The target is Barrier-to-autointegration factor-like protein.

Target sequence: MNLFFFPFLLMSLMFQRMSNFMSCKLRTFLGEPMGEKCVAFVDGVGRDLARSLITCGYDKAYVLLGQFLLMHKKEEEFQMWLRMSFGATRQEAHMIANCLREWCNSFI

Starting nanobody, numbered sequentially along the chain: QLQLVESGGGLVQAGGSMRLSCAASGSTYTDSTGWHRQAPGKQRELVAAIGPFKTNLDDSVKGRFTISRDNTKNTVYLQMNSLKVEDTAVYYCARVLQTFRFYLYWGQGTQVTVSS

Structure prediction before any mutation:
């Protein structure tokens, strides 16, 4: 049995919590430079929403981040803007705001 | 300055229809217009929105309500069909004006009452 499992268990629990709360797409977005990534790489932006955003000039992840920052990172206002202007679902708007907030927490 | 004038509310029997209008003065281009409603004792909630290329309808009104825009009159319409008593609320028009800042402008509200 596991005389050495205590540090193992702690690391396993930490890893499991990270995995349970973070999608692959979100993990990838937070783990790489934003660079010139298409807006479709932002977690919560599906194919249809990406098309709407691109058509309106929000074609890069950094453009959408710029809008979030311009709105002072006020998540409720940013989510309402996505829902009213681009037809984002409540869930999509929530995921996008979370993605950009987590990015900001990590890099600014 | 953007001003919103709402009209069309009133009393209607369940199963009936009603059309709300939201006329705006000022800006010729707006990013989006939405209709929100607030039932007694409830939070104000988005019901329908029309943006540059896409509309959004709350699940509770899909198939019954339609949102449309007449750009020549700078007016947005909410067509409400098959009305139910639970649709009773004050309906507010709101517009997002995106320039360099987020601006959300509200109308005064119009009462919609659906009797059984």
């Amino acid at each position: 049995m596991n005389l050495f499992f205590f540090p193992f268990l702690l690391m396993s629990l930490m890893f499991q919590r990270m995995s349970n709360f973070m999608s692959c797409k979100l993990r990838t977005f937070l783990g790489e430079p934003m660079g010139e990534k298409c807006v479709a790489f932002v977690d919560g932006v599906g194919r249809d929403l990406a098309r709407s955003l691109i058509t309106c000039g929000y074609d890069k992840a950094y453009v959408l981040l710029g809008q979030f920052l311009l709105m002072h990172k006020k998540e409720e206002e940013f989510q309402m803007w996505l829902r009213m202007s681009f037809g984002a679902t409540r869930q999509e708007a929530h995921m996008i705001a979370n993605c950009l907030r987590e990015w900001c927490n990590s890099f600014i | 300055q953007l001003q919103l004038v709402e009209s069309g509310g009133g009393l209607v029997q369940a199963g009936g229809s009603m059309r709300l209008s939201c006329a705006a003065s000022g800006s010729t281009y707006t990013d989006s217009t939405g209709w929100h409603r607030q039932a007694p004792g409830k939070q104000r909630e988005l019901v329908a929105a029309i943006g540059p290329f896409k509309t959004n309808l709350d699940d509770s009104v899909k198939g019954r309500f339609t949102i449309s825009r007449d750009n020549t009159k700078n007016t947005v319409y909410l067509q409400m069909n098959s009305l139910k008593v639970e649709d009773t609320a004050v309906y507010y028009c709101a517009r997002v004006l995106q320039t360099f800042r987020f601006y959300l402008y509200w109308g005064q509200g119009t009462q919609v009452t659906v009797s059984s």

All structures and mutation effects described here are computational predictions, not measurements.

## Mutant 1: F53L

With F53L, the binder is predicted to bind the target more avidly. Phe53, in the binder's CDR2 loop, rests against Thr55 and Cys56 on a target helix. Leucine keeps these contacts and adds target Ser52, while binder Glu45 gains a salt bridge to target Arg90. Either gain could contribute. This mutant becomes the template, the design on which further mutations are made.

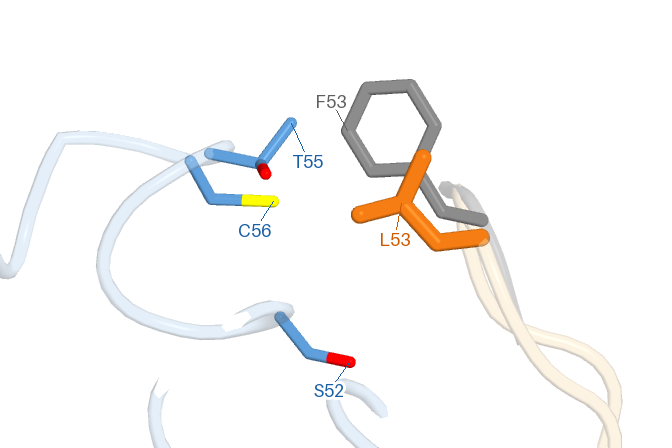
F53L beside target Ser52, Thr55 and Cys56, with the old side chain gray, the new one orange and target residues blue. Here and below, any dashes link polar atoms that lie close in one sampled model; the text follows the consensus of the predictions, so the two can differ.

## Mutant 2: N56R

If N56R is made, binding is expected to suffer. Binder Asn56 hydrogen-bonds to the backbone of target Arg83 and Ala88. The longer arginine bonds to the backbone of target Gly87 instead, and binder Leu46 loses contact with target Met80. The new arrangement apparently fails to repay these losses, so the template keeps Asn56.

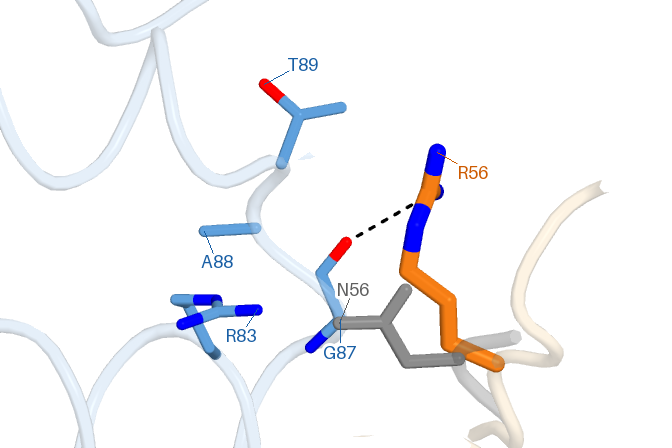
N56R with target Arg83, Gly87, Ala88 and Thr89.

## Mutant 3: A49K

For predicted binding, A49K is severely detrimental. Ala49, in CDR2, sits against target Met84. Lysine retains that contact and hydrogen-bonds to the backbone of target Arg83, but the binder shifts, exchanging contacts elsewhere. A charge is probably costly beside the nonpolar methionine, whatever the new bond offers. The mutation is dropped.

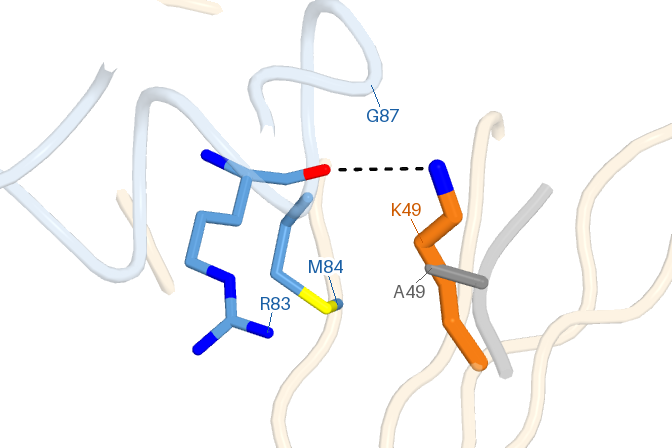
A49K with target Arg83, Met84 and Gly87.

## Mutant 4: T28I, Y29A and F100P

The sequence containing T28I, Y29A and F100P is modelled to bind about as tightly as the template. CDR1 positions 28 and 29 make no lasting target contact before or after, and CDR3 position 100 only grazes target Leu70, which may explain the tolerance. Binder Glu45 loses its salt bridge without evident cost. The template is unchanged.

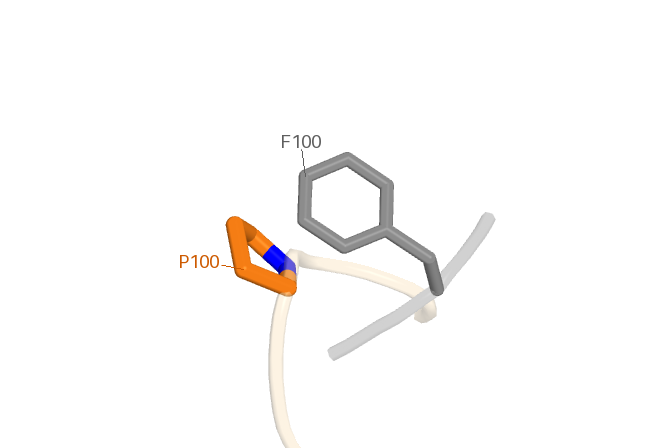
F100P, with the old binder overlaid on the new pose and no target residue near enough to draw.

## Mutant 5: I50E

With I50E, the binder is predicted to bind less avidly. Either side chain at this CDR2 position merely brushes target Met84, so direct contacts do not explain the result. The charge may unsettle its neighbours: binder Glu45, Leu46 and Asn56 lose contacts with target Arg90, Met80 and Arg83, respectively. Ile50 stays.

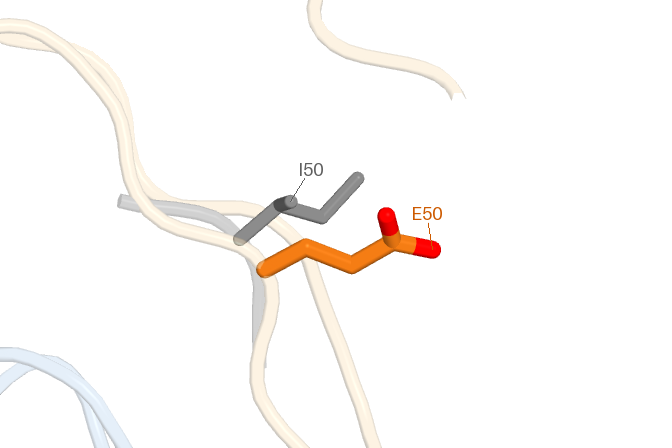
I50E, with no target residue near enough to draw.

## Mutant 6: A49M

If A49M is made, binding is expected to improve. Where alanine meets only target Met84, methionine also reaches Gly87. Binder Lys54 and Asn56 make new contacts with that glycine, and binder Phe102 gains target Met80, although some other contacts lapse. Methionine is long and flexible like lysine but uncharged, which probably suits this nonpolar spot. This mutant becomes the template.

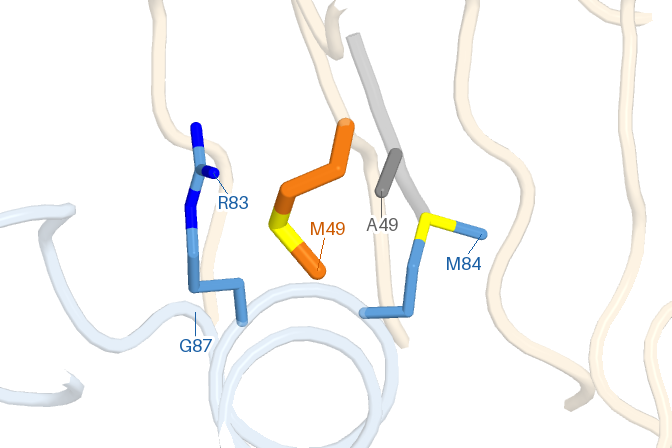
A49M with target Arg83, Met84 and Gly87.

## Mutant 7: M49A, K54P and T99Y

For computed binding, the combination of M49A, K54P and T99Y is strongly detrimental. Ala49 no longer reaches target Gly87, and Pro54 only skims the glycine that lysine lay against. Position 99, in CDR3, has no stable target contact as either residue. The loosened hold on Gly87 is a plausible cause, but the mutations' effects cannot be separated here. None is kept.

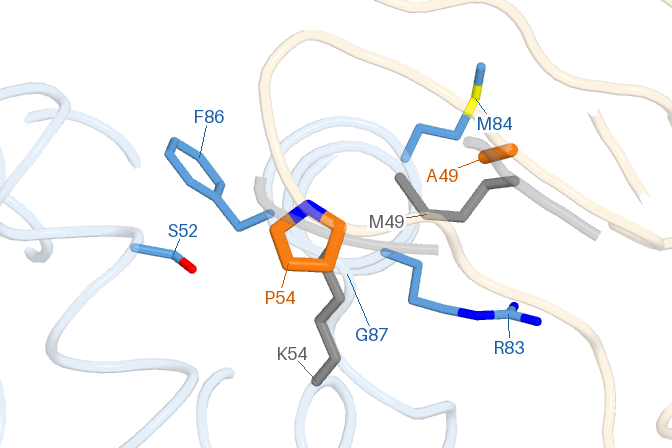
M49A and K54P with target Ser52, Arg83, Met84, Phe86 and Gly87.

## Mutant 8: F102S

The sequence containing F102S is predicted to bind far more loosely. Phe102, in CDR3, nestles among target Met71, Met80, Trp81 and Met84, a hydrophobic patch well matched to an aromatic ring. Small, polar serine makes only glancing contacts, and the binder shifts, presumably because that packing is gone. The template keeps Phe102.

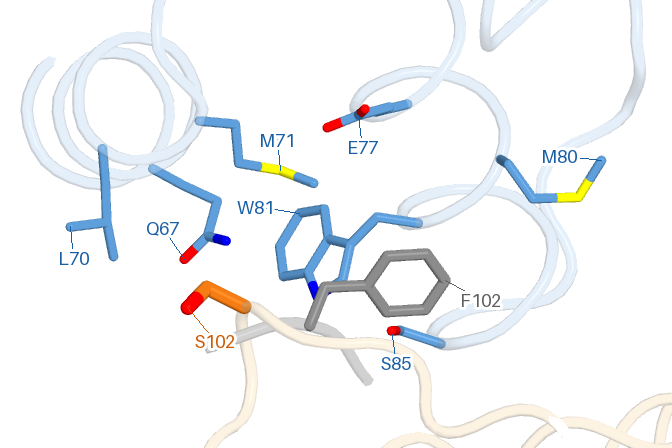
F102S with target residues including Met71, Met80 and Trp81.

## Mutant 9: D31I, L53F and T99Y

With D31I, L53F and T99Y, the binder is expected to bind more avidly. Position 31, in CDR1, makes no persistent contact either way. Leu53 by now touches only target Thr55, whereas phenylalanine also covers Ser52 and Cys56. Unlike threonine, Tyr99 lies against target Cys56, Ser85 and Phe86, and its backbone hydrogen-bonds to target Trp81.

The broader packing probably helps, though no single mutation can take the credit. Tyrosine fails to engage in mutant 7, and leucine is preferred in mutant 1, so the surrounding sequence seems to matter. All three mutations enter the template.

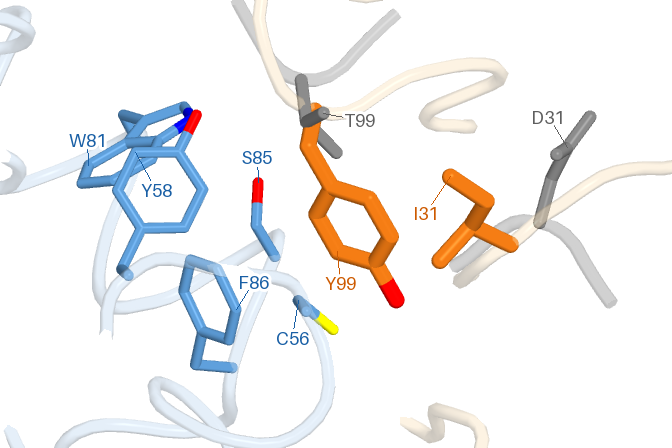
T99Y and D31I with target Cys56, Tyr58, Trp81, Ser85 and Phe86.

## Mutant 10: F102V

If F102V is made, predicted binding is badly compromised. The mutant cannot be placed reliably on the target, so its contacts are unknown. Valine is hydrophobic but probably too short to span the patch around target Trp81 as phenylalanine does. Together with serine, it suggests that size matters here. Phe102 stays.

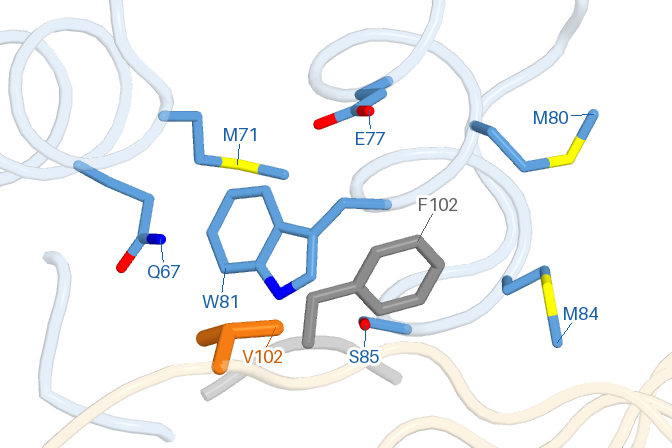
F102V with target residues including Met71, Met80, Trp81 and Met84.

## Mutant 11: A94L

For modelled binding, A94L is highly detrimental. Ala94, at the base of CDR3, scarcely reaches target Met84. Leucine presses against both Met80 and Met84, but the binder moves: its Met49 leaves target Gly87, and its Asn56 loses the bonds to target Gly87 and Ala88. The extra bulk seems to lever CDR2 off that loop, and the mutation is dropped.

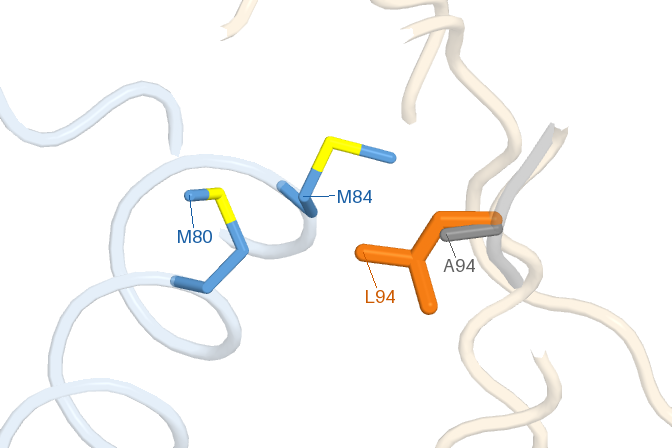
A94L with target Met80 and Met84, the old binder overlaid on the new pose.

## Mutant 12: N56R

The current sequence with N56R is predicted to bind with roughly unchanged tightness. Asn56 now bonds to the backbone of target Gly87 and Ala88. Arginine keeps the Gly87 bond and leans on target Thr89, while binder Lys54 loses its own bond to Gly87. Unlike in mutant 2, arginine preserves an existing hydrogen bond at this position, which may soften the exchange. The template retains Asn56.

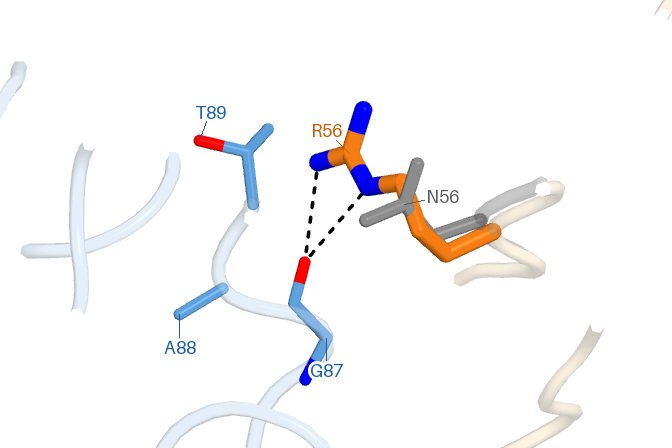
N56R with target Gly87, Ala88 and Thr89.

## Mutant 13: N56L

With N56L, the binder is expected to bind less avidly. Leucine is close to asparagine in size, but its side chain cannot form hydrogen bonds, and only faint contacts with target Gly87, Ala88 and Thr89 remain. Comparison with arginine suggests that this stretch of target backbone prefers a hydrogen-bond donor. Asn56 stays.

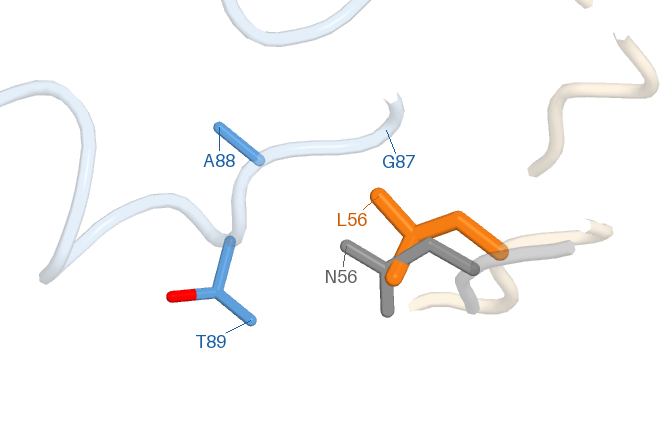
N56L with target Gly87, Ala88 and Thr89.

## Mutant 14: V96Q

If V96Q is made, computed binding is essentially untouched. Val96, in CDR3, rests on target Met84, whereas glutamine contacts and hydrogen-bonds to neighbouring Ser85. The polar interaction appears to offset the lost hydrophobic one. The template keeps valine.

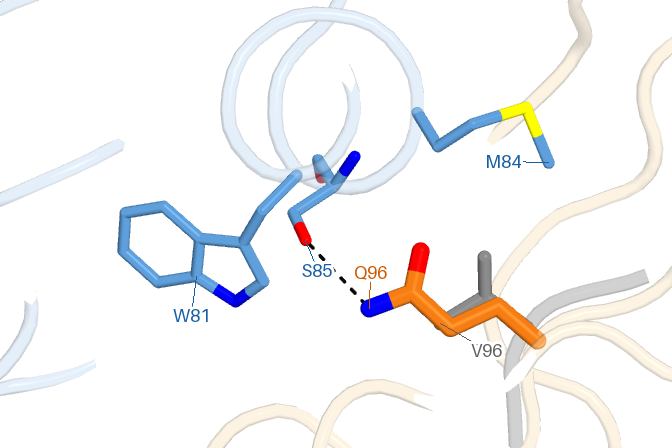
V96Q with target Trp81, Met84 and Ser85.

## Mutant 15: M49A, Y99I and F100P

For predicted binding, combining M49A, Y99I and F100P is very detrimental. Ala49 gives up target Gly87, and Ile99 holds none of tyrosine's contacts. Phe100 now makes a backbone hydrogen bond to target Gln67, which disappears with proline, a residue that restricts the backbone and lacks an amide hydrogen. Any of these losses could matter, even though F100P is tolerated in mutant 4. The template is unchanged.

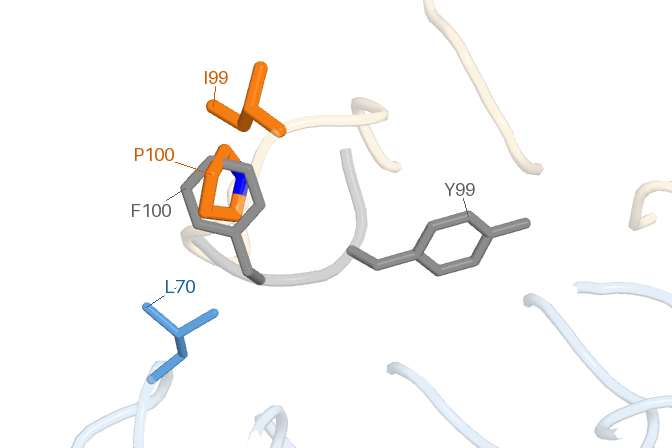
Y99I and F100P with target Leu70, the old binder overlaid on the new pose.

## Mutant 16: D58T

The sequence containing D58T is modelled to bind far more loosely. Asp58, in CDR2, forms a salt bridge with target Arg90, which uncharged threonine cannot replace. That loss is the likely cause, though the mutant yields no dependable bound structure to inspect. Asp58 stays.

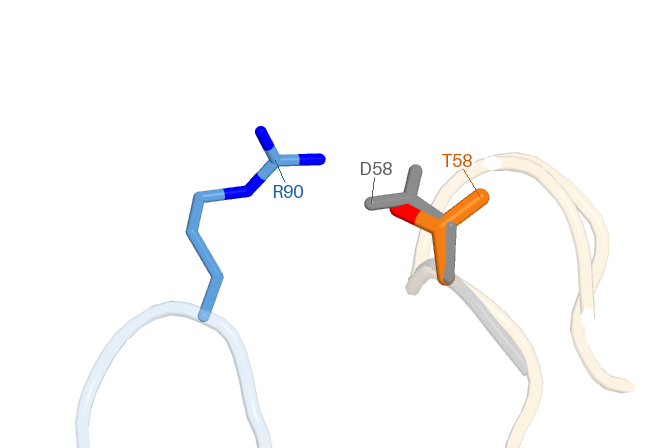
D58T with target Arg90, the mutant overlaid on the template's pose.

## What the target wants

The best design overall is mutant 9: QLQLVESGGGLVQAGGSMRLSCAASGSTYTISTGWHRQAPGKQRELVAMIGPFKTNLDDSVKGRFTISRDNTKNTVYLQMNSLKVEDTAVYYCARVLQYFRFYLYWGQGTQVTVSS

It differs from the start by D31I, A49M and T99Y, with position 53 back at phenylalanine. Its predicted binding is far better than that of the starting nanobody, and its interface is modelled with confidence.

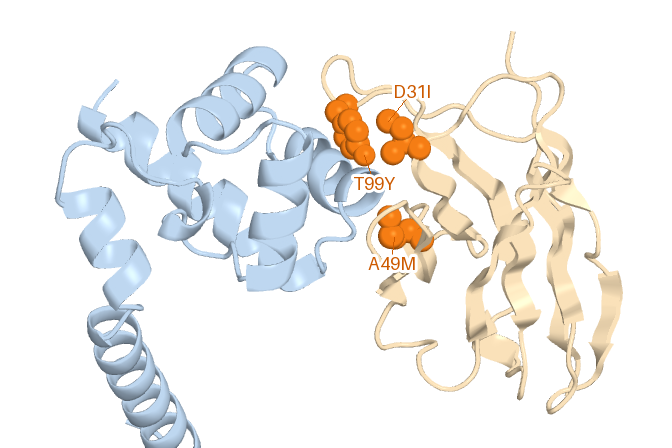
The whole final complex, with the target pale blue, the binder pale orange and side chains that differ from the start as orange spheres.

The predictions favor a binder that covers the hydrophobic surface around target Met80, Trp81 and Met84. This calls for a large ring at binder position 102, accompanied by His36, Leu46 and Leu104, and a long, uncharged methionine at 49 reaching to target Gly87. Binder Phe53 and Tyr99 extend the packing toward target Cys56, although their benefit is seen only in combination. Among polar contacts, the predictions favor a hydrogen-bond donor at binder position 56 facing the target's loop backbone, and aspartate at 58 facing target Arg90.

Binder positions 28 and 29 appear tolerant, and 96 accepts glutamine. The changes to avoid in the binder are a small residue at 102, extra bulk at 94, lysine at 49, glutamate at 50, leucine at 56 and loss of the negative charge at 58.